Q: What chemical problem does this site pose?

A: The target, a DUF4242 domain-containing protein from the Terrabacteria group, presents an acidic loop with a leucine in it, beside a patch of nonpolar side chains. An antibody Fv has to accommodate charge and grease close together. Every structure here, and every gain, loss or tie, is computed rather than measured.

Q: These are the starting sequences, numbered sequentially along each chain rather than by an antibody scheme.

Target: MARYLVIHTPIELEDTSVQVPARMAELARFAGAEDANPRWLKTWSPDLSDDRIFSLWDAERGAEIERVLLRFDFSTHMRMEALRVWEWGPEEVLASDTNVSVTSTE

Starting Fv: VH: QVQLVESGGGLVKPGGSLRLSCAASGFISSAGRMTWIRQAPGQGLEWVSYIWLLLGISYYADSVKGRFTISRDNAKNSLFLQMNSLRVEDTAVYYCARIKDGKGLDVWGQGTTVTVSS VL: DIQMTQSPSSLSASVGDRVTITCRASQSVDDKLNWYQQKPGKAPKLLIYAASNLESGVPSRFSGSGSGTDFTLTISSLQPEDFATYYCQQLASPNPMTFGQGTRLEIK

The two are predicted to dock like this:
């Protein structure tokens, strides 16, 4: 299981015919469950001037996230780029300062 | 080119209901957002609600929460505002508008008038 | 909530005058500020987005400046058709979306 940051960018459609909305409630129940694989953890939206979406997932592969988004009609609205990520922050930085006797080879 | 036309306004008694419509012609991004803005007589602009079309996720001003519902008709290129338990202070011209990526409210309808009075 | 305060609430000016309207946000909105023009009986019209970019078809006598909390709309040489009410609006916080209270510009 790996952590993915997924960047979703709107796809421009030329036709104004009715588009099937993404099945967001079903997606949330399916991928939001505690035992889901892949599992949707969180999403961020920028301000009103930016229509991109940034979501955080646990998955074995990015392609599994893509299949779930396609299954629930999300992929026809937004294209995705999945980045495998490692989380770190101040606590990890500060622990490294106190424990590091070594490390990188330059 | 996008054009928006509101309809459904009228005179209604306090406690009544109305359903406003916003018909869109032209392209509206399914990942975009649409909003209702109102303006009471002689007053400024007040945000009422918006919906993120892709997600169906909606937000409401505190003054209308629990009474108004924003929605989209899947069979038509239309946005709706269901207004229940109307109060005199809901009297206003109601505009629909598109929230354009990179800009903001670049297309507005002409507005529809709601008057709530005994 | 981000409050938007415009100044002045109204003003009168003559054709040819330089007019300045200000908008202050209660907290930083970066450059996420728009200006709208509304003529009596009409819907608002977008003039300026992202603090300083003119919308297509807006005359070059309109300009916007500022970032953070303090913003200015300027009309360099007022024309008769500029009689209107002007609103600023922040886009940094979507819930609630907020507008300034408006500035009514009267000609003469």
């Amino acid at each position: 299981m790996a952590r993915y940051l997924v960047i979703h960018t709107p796809i421009e459609l030329e036709d104004t015919s009715v588009q099937v909305p993404a099945r967001m409630a079903e997606l949330a129940r399916f991928a939001g469950a505690e035992d889901a694989n892949p599992r949707w953890l969180k999403t961020w939206s920028p301000d009103l001037s930016d229509d991109r979406i940034f979501s955080l997932w646990d998955a074995e592969r990015g392609a599994e996230i893509e299949r779930v988004l396609l299954r629930f009609d999300f992929s026809t609205h937004m294209r995705m780029e999945a980045l495998r990520v490692w989380e770190w922050g101040p606590e990890e930085v500060l622990a490294s300062d106190t424990n590091v006797s070594v490390t990188s080879t330059e | 080119q996008v054009q928006l036309v509101e309809s459904g306004g009228g005179l209604v008694k306090p406690g009544g209901s109305l359903r406003l419509s916003c018909a869109a012609s032209g392209f509206i991004s399914s990942a975009g957002r649409m909003t209702w803005i109102r303006q009471a007589p002689g007053q400024g602009l007040e945000w009422v609600s918006y919906i993120w079309l892709l997600l169906g996720i909606s937000y409401y001003a505190d003054s209308v929460k629990g009474r108004f519902t924003i929605s989209r008709d899947n069979a038509k290129n239309s946005l709706f505002l269901q207004m229940n338990s109307l109060r005199v202070e809901d009297t206003a011209v109601y505009y629909c508008a598109r929230i354009k990526d990179g800009k903001g409210l670049d297309v507005w309808g002409q507005g529809t008038t709601v008057t709530v009075s005994s | 909530d981000i409050q938007m305060t415009q100044s002045p609430s109204s003003l009168s000016a003559s054709v040819g005058d330089r007019v300045t309207i200000t908008c202050r946000a209660s907290q930083s909105v970066d450059d996420k500020l728009n200006w709208y023009q509304q003529k009596p009986g009409k819907a608002p019209k977008l003039l300026i987005y992202a603090a300083s970019n003119l919308e297509s078809g807006v005359p070059s006598r309109f300009s916007g400046s500022g970032s953070g909390t303090d913003f200015t709309l300027t009309i360099s040489s007022l024309q008769p058709e500029d009689f209107a009410t002007y609103y600023c609006q922040q886009l940094a916080s979507p819930n609630p979306m907020t507008f300034g209270q408006g500035t009514r510009l009267e000609i003469k």

I can only afford variants that improve binding. Does light P94->N qualify?

A: It doesn't; predicted binding goes down. Light P94 rests against target L48, and the asparagine variant has no reliable pose. Losing proline's rigidity or nonpolar contact may matter in this setting.

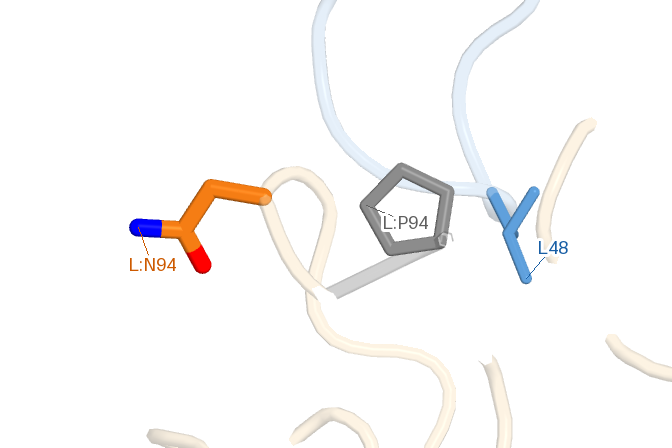
Light P94->N laid onto the earlier pose near target L48, with the old side chain gray, the new one orange and target residues blue. In every panel, a dashed line is a polar contact in that particular model; the discussion ignores those that don't recur across predictions.

Q: What's the verdict on heavy G102->Y?

A: Unfavorable: weaker predicted binding. Heavy G102, in CDR-H3, forms a backbone-to-backbone hydrogen bond with target S49. The variant's placement is uncertain; perhaps a large ring cannot fit so close to the target.

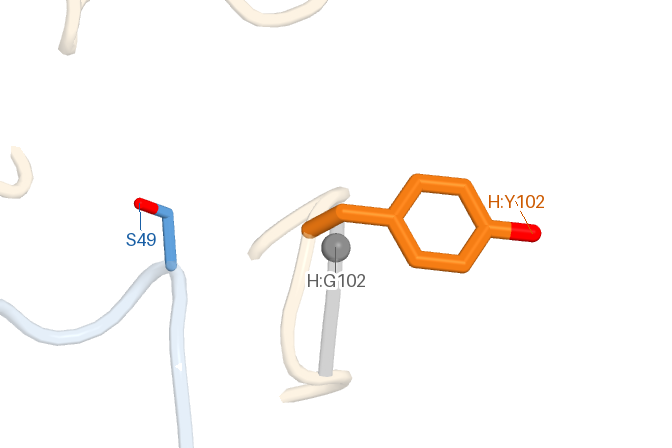
Heavy G102->Y beside target S49.

Q: Characterize the effect of heavy W52->N with light K32->N.

A: Unfavorable: modelled binding suffers. Heavy W52 lies against target S45 and I53, while light K32 makes a salt bridge to target D47 and a hydrogen bond to S49. The pair gives up a broad ring and a positive charge, but with no dependable pose, neither can be singled out.

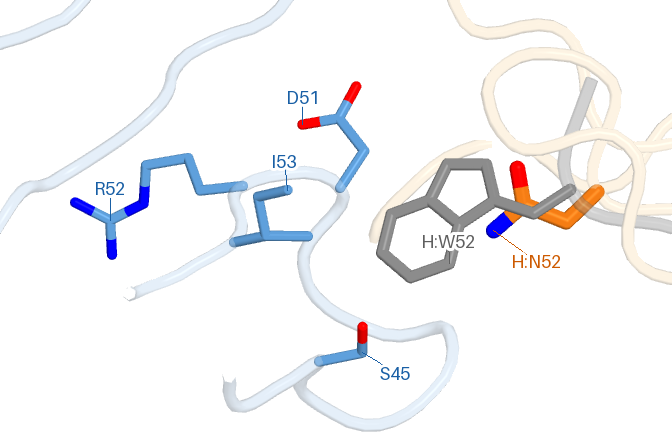
Heavy W52->N with target S45, D51, R52 and I53.

Q: If we make heavy G32->I and light P94->Y, do we lose affinity?

A: Yes, predicted affinity falls. Heavy G32 only grazes target D51, and light P94 meets target L48. Both mutations add bulk by the acidic loop, so crowding is plausible, though the new contacts cannot be resolved.

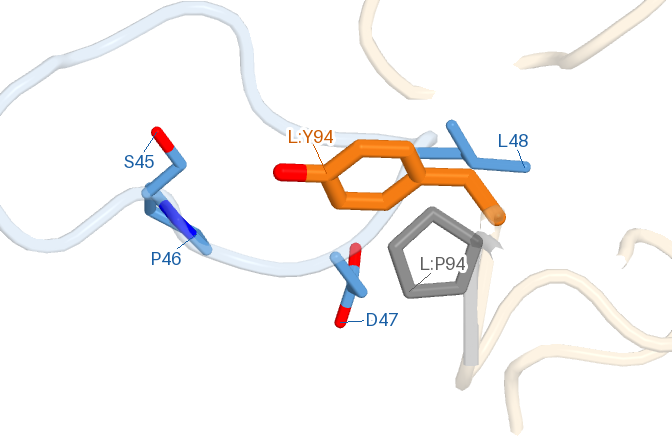
Light P94->Y laid onto the earlier pose, with target S45, P46, D47 and L48.

Q: Is heavy D101->H with heavy G102->S predicted to strengthen or weaken binding?

A: To weaken it. Heavy D101 sits near the like charges of target D50 and D51, yet it also hydrogen-bonds to the D51 backbone. Relieving repulsion may not repay disturbing that bond or the neighboring one from heavy G102 to target S49. The variant's pose is too doubtful to tell.

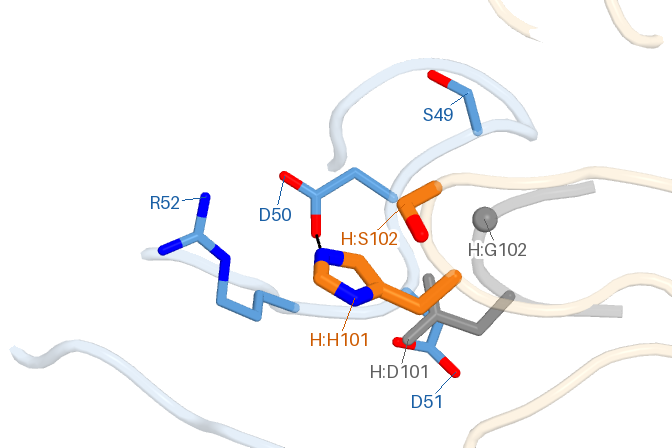
Heavy D101->H and G102->S with target S49, D50, D51 and R52.

Q: Does light K32->Y with light P94->Y earn a place in the budget?

A: It doesn't; computed binding drops. Tyrosine cannot reproduce the salt bridge from light K32 to target D47, and the proline beside target L48 goes too. No trustworthy pose emerges to separate the effects.

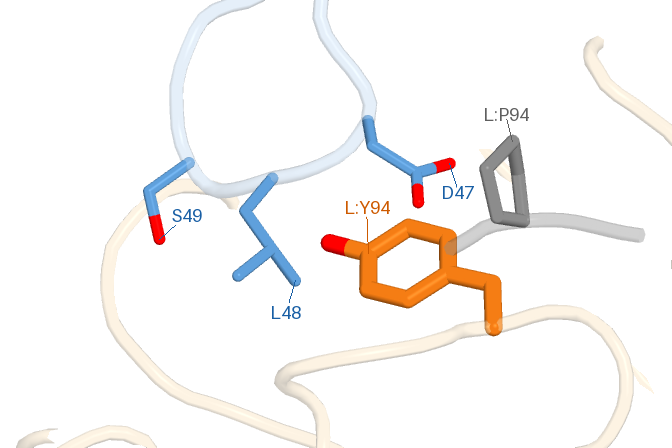
Light P94->Y near target D47, L48 and S49.

Q: What's the verdict on heavy D101->E with light A92->L?

A: Unfavorable: binding is predicted to weaken. Glutamate keeps the charge near target D50 and D51 but extends it, while leucine enlarges a residue that just brushes target D47. Either could strain the fit; the candidate has no settled pose.

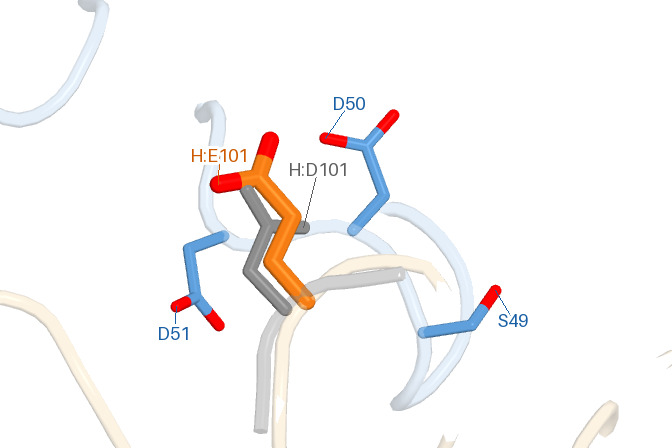
Heavy D101->E with target S49, D50 and D51.

Q: How would you characterize heavy L55->F?

A: Favorable: predicted binding improves greatly, and this becomes the current lead. At this CDR-H2 position, phenylalanine touches the same target residues as leucine: M24, I53 and F74. The larger, flat ring probably fills that hydrophobic patch more completely, outweighing a lost contact between heavy framework N74 and target P21.

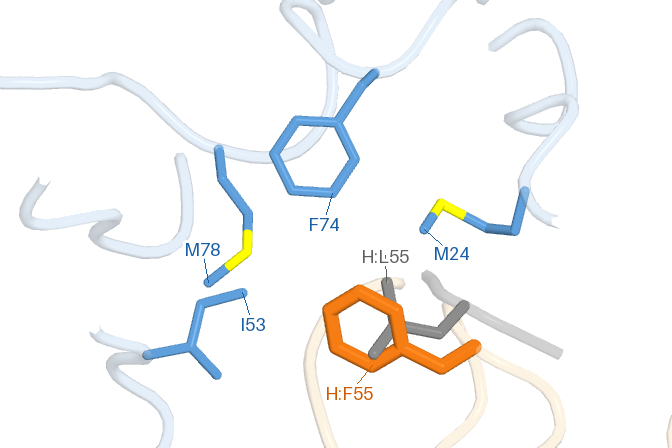
Heavy L55->F among target M24, I53, F74 and M78.

Q: If we add heavy Y50->M and heavy D101->R, do we lose affinity?

A: Yes, modelled affinity falls. Methionine keeps tyrosine's contact with target L48. Arginine replaces repulsion with a salt bridge to target D51, and heavy R33 gains a hydrogen bond to the target D50 backbone. However, the aspartate's bond to the D51 backbone disappears. Better charge matching evidently isn't enough for this pair.

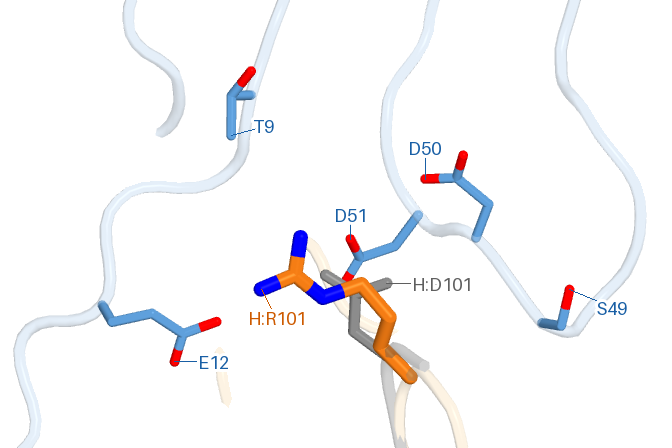
Heavy D101->R with target T9, E12, S49, D50 and D51.

Q: Is light P94->N with light P96->Y predicted to strengthen or weaken binding?

A: To strengthen it, so both join the current lead. Light N94 trades proline's contact with target L48 for hydrogen bonds to the side chain and backbone of target S45, and leans on D47. Light Y96 skims target L48, where proline had no steady contact, and light S93 gains a backbone bond to L48.

Removing both prolines may let CDR-L3 resettle. Light P94->N alone fared worse earlier, but that candidate also lacked heavy F55, so the tyrosine cannot take sole credit.

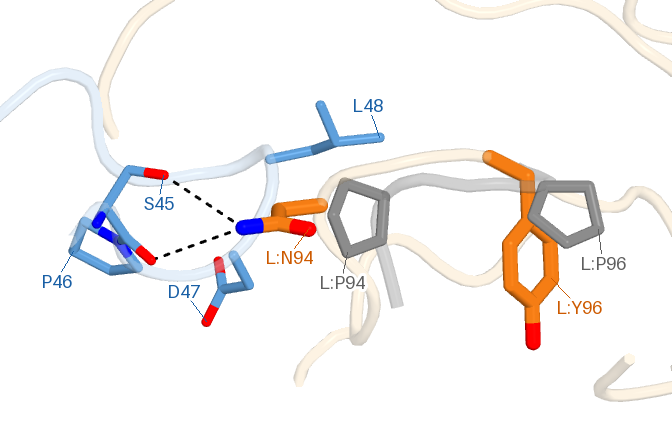
Light P94->N and P96->Y with target S45, P46, D47 and L48.

Q: Does heavy R33->F qualify as an improvement?

A: It doesn't; predicted binding drops sharply. Heavy R33, in CDR-H1, lies along target L48 and forms a salt bridge with D51. Phenylalanine offers nonpolar surface without charge, and the complex cannot be placed reliably. That suggests target D51 needs its positive partner.

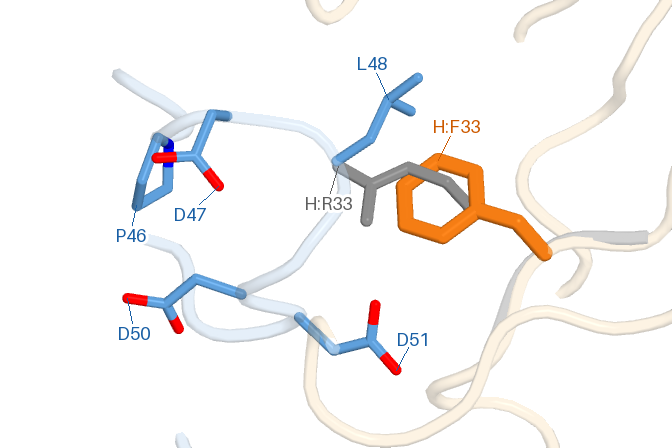
Heavy R33->F laid onto the earlier pose, with target P46, D47, L48, D50 and D51.

Q: What's the verdict on heavy K103->Y with light A92->K?

A: Unfavorable: much weaker predicted binding, with no credible pose. Heavy K103 and light A92 make only glancing contact with target S49 and D47, respectively. Those contacts don't explain so large a loss.

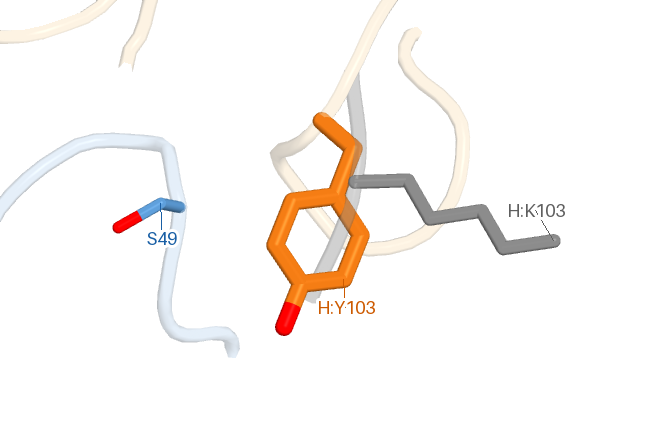
Heavy K103->Y near target S49.

Q: Characterize the effect of light N94->L.

A: Neutral: computed binding is about unchanged, and the current lead keeps asparagine. Leucine gives up the hydrogen bonds to target S45 but nestles against S45 and D47, while heavy W52 loses touch with target D51. Those bonds therefore seem replaceable by nonpolar contact.

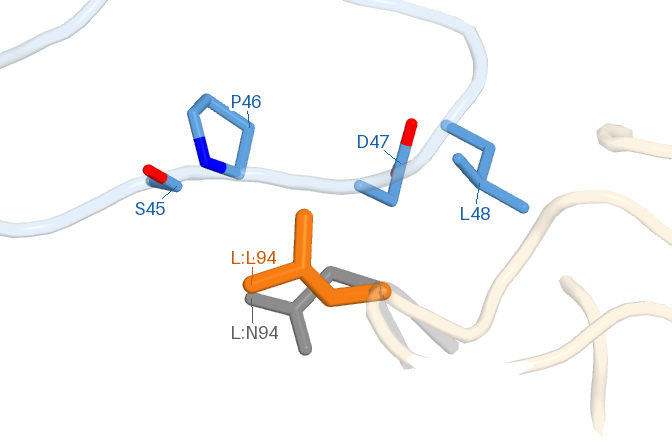
Light N94->L with target S45, P46, D47 and L48.

Q: If we make heavy S30->Q, do we lose affinity?

A: No, we are predicted to gain it, and the mutation enters the current lead. Serine hydrogen-bonds to target Q19 and H77. Glutamine rests against both, bonding to the Q19 backbone and also to Q19 through its own backbone. Nearby, heavy I28 gains a backbone bond to target Q19, and heavy F27 reaches target D15 and Q19. The longer side chain seems to help seat CDR-H1 along this target loop.

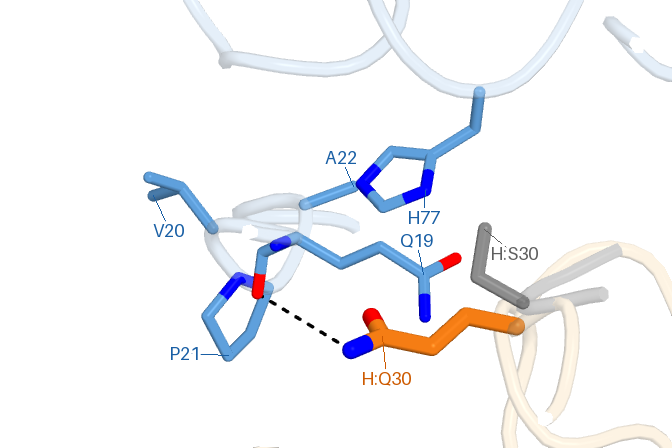
Heavy S30->Q with target Q19, V20, P21, A22 and H77.

Q: Is heavy Y50->M with heavy G102->T predicted to strengthen or weaken binding?

A: Neither; predicted binding stays about the same, as does the current lead. Methionine still meets target L48, and threonine preserves the backbone bond to target S49. Heavy D101 loses its bond to the target D51 backbone but also its repulsion with D50, and target M78 switches partners from heavy L54 to F55.

Glycine is thus not indispensable here. The tie also hints that arginine caused the earlier loss with heavy Y50->M, though the backgrounds differ.

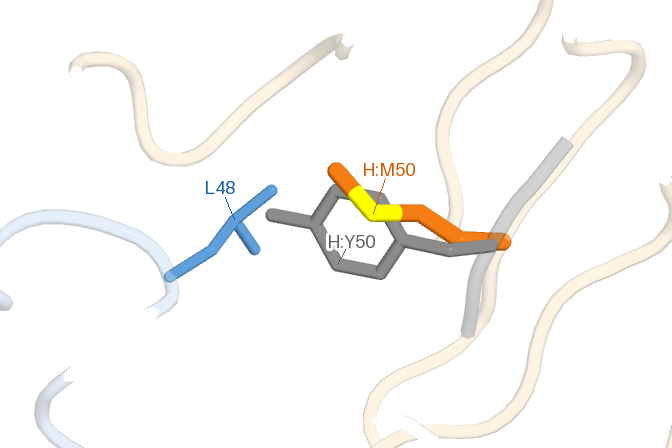
Heavy Y50->M beside target L48.

Q: Would heavy F55->L make my budget?

A: It wouldn't; predicted binding falls steeply. Leucine retains target M24 but no longer reaches I53 or F74. Heavy F27 and I28 also lose target Q19, and heavy W52 loses target D51. This reversal supports the idea that the ring anchors the surrounding interface.

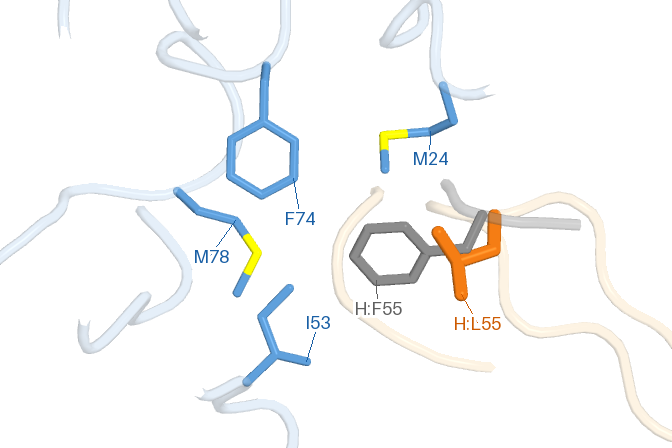
Heavy F55->L among target M24, I53, F74 and M78.

Q: Which design comes out best overall?

A: The one carrying heavy S30->Q and L55->F with light P94->N and P96->Y. It is predicted to bind far better than the start, with a confidently modelled interface.

Final Fv: VH: QVQLVESGGGLVKPGGSLRLSCAASGFISQAGRMTWIRQAPGQGLEWVSYIWLLFGISYYADSVKGRFTISRDNAKNSLFLQMNSLRVEDTAVYYCARIKDGKGLDVWGQGTTVTVSS VL: DIQMTQSPSSLSASVGDRVTITCRASQSVDDKLNWYQQKPGKAPKLLIYAASNLESGVPSRFSGSGSGTDFTLTISSLQPEDFATYYCQQLASNNYMTFGQGTRLEIK

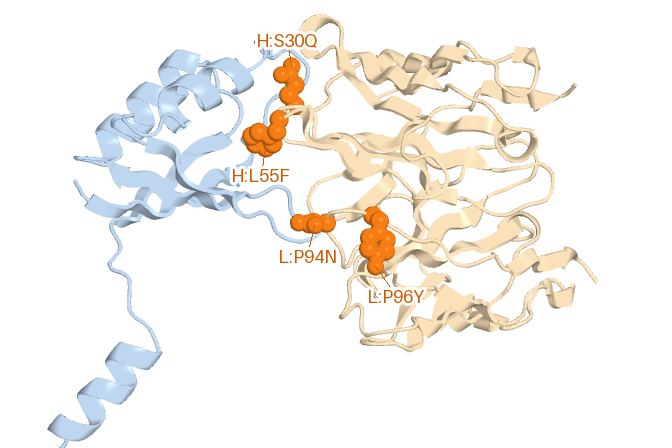
The final complex, with the target pale blue, the binder pale orange and side chains that differ from the start as orange spheres.

Q: What does this target want from a binder?

A: The predictions favor phenylalanine at heavy 55 against target M24, I53 and F74, flanked by hydrophobic heavy W52 and L54. They favor glutamine at heavy 30 along target Q19, and arginine at heavy 33 opposite target D51. Light K32 pairs with target D47, though its contribution is never isolated.

Around target L48, they favor nonpolar contact from heavy Y50 and light L91 and M97, plus light Y96 combined with asparagine or leucine at light 94. Heavy 102 suits a compact residue that keeps the backbone bond to target S49.

They argue against shrinking heavy F55 to leucine, putting an aromatic ring at heavy 33 or 102, and assuming that more positive charge near the acidic loop must help. Every candidate that replaces heavy D101 fares worse, although each also carries another mutation.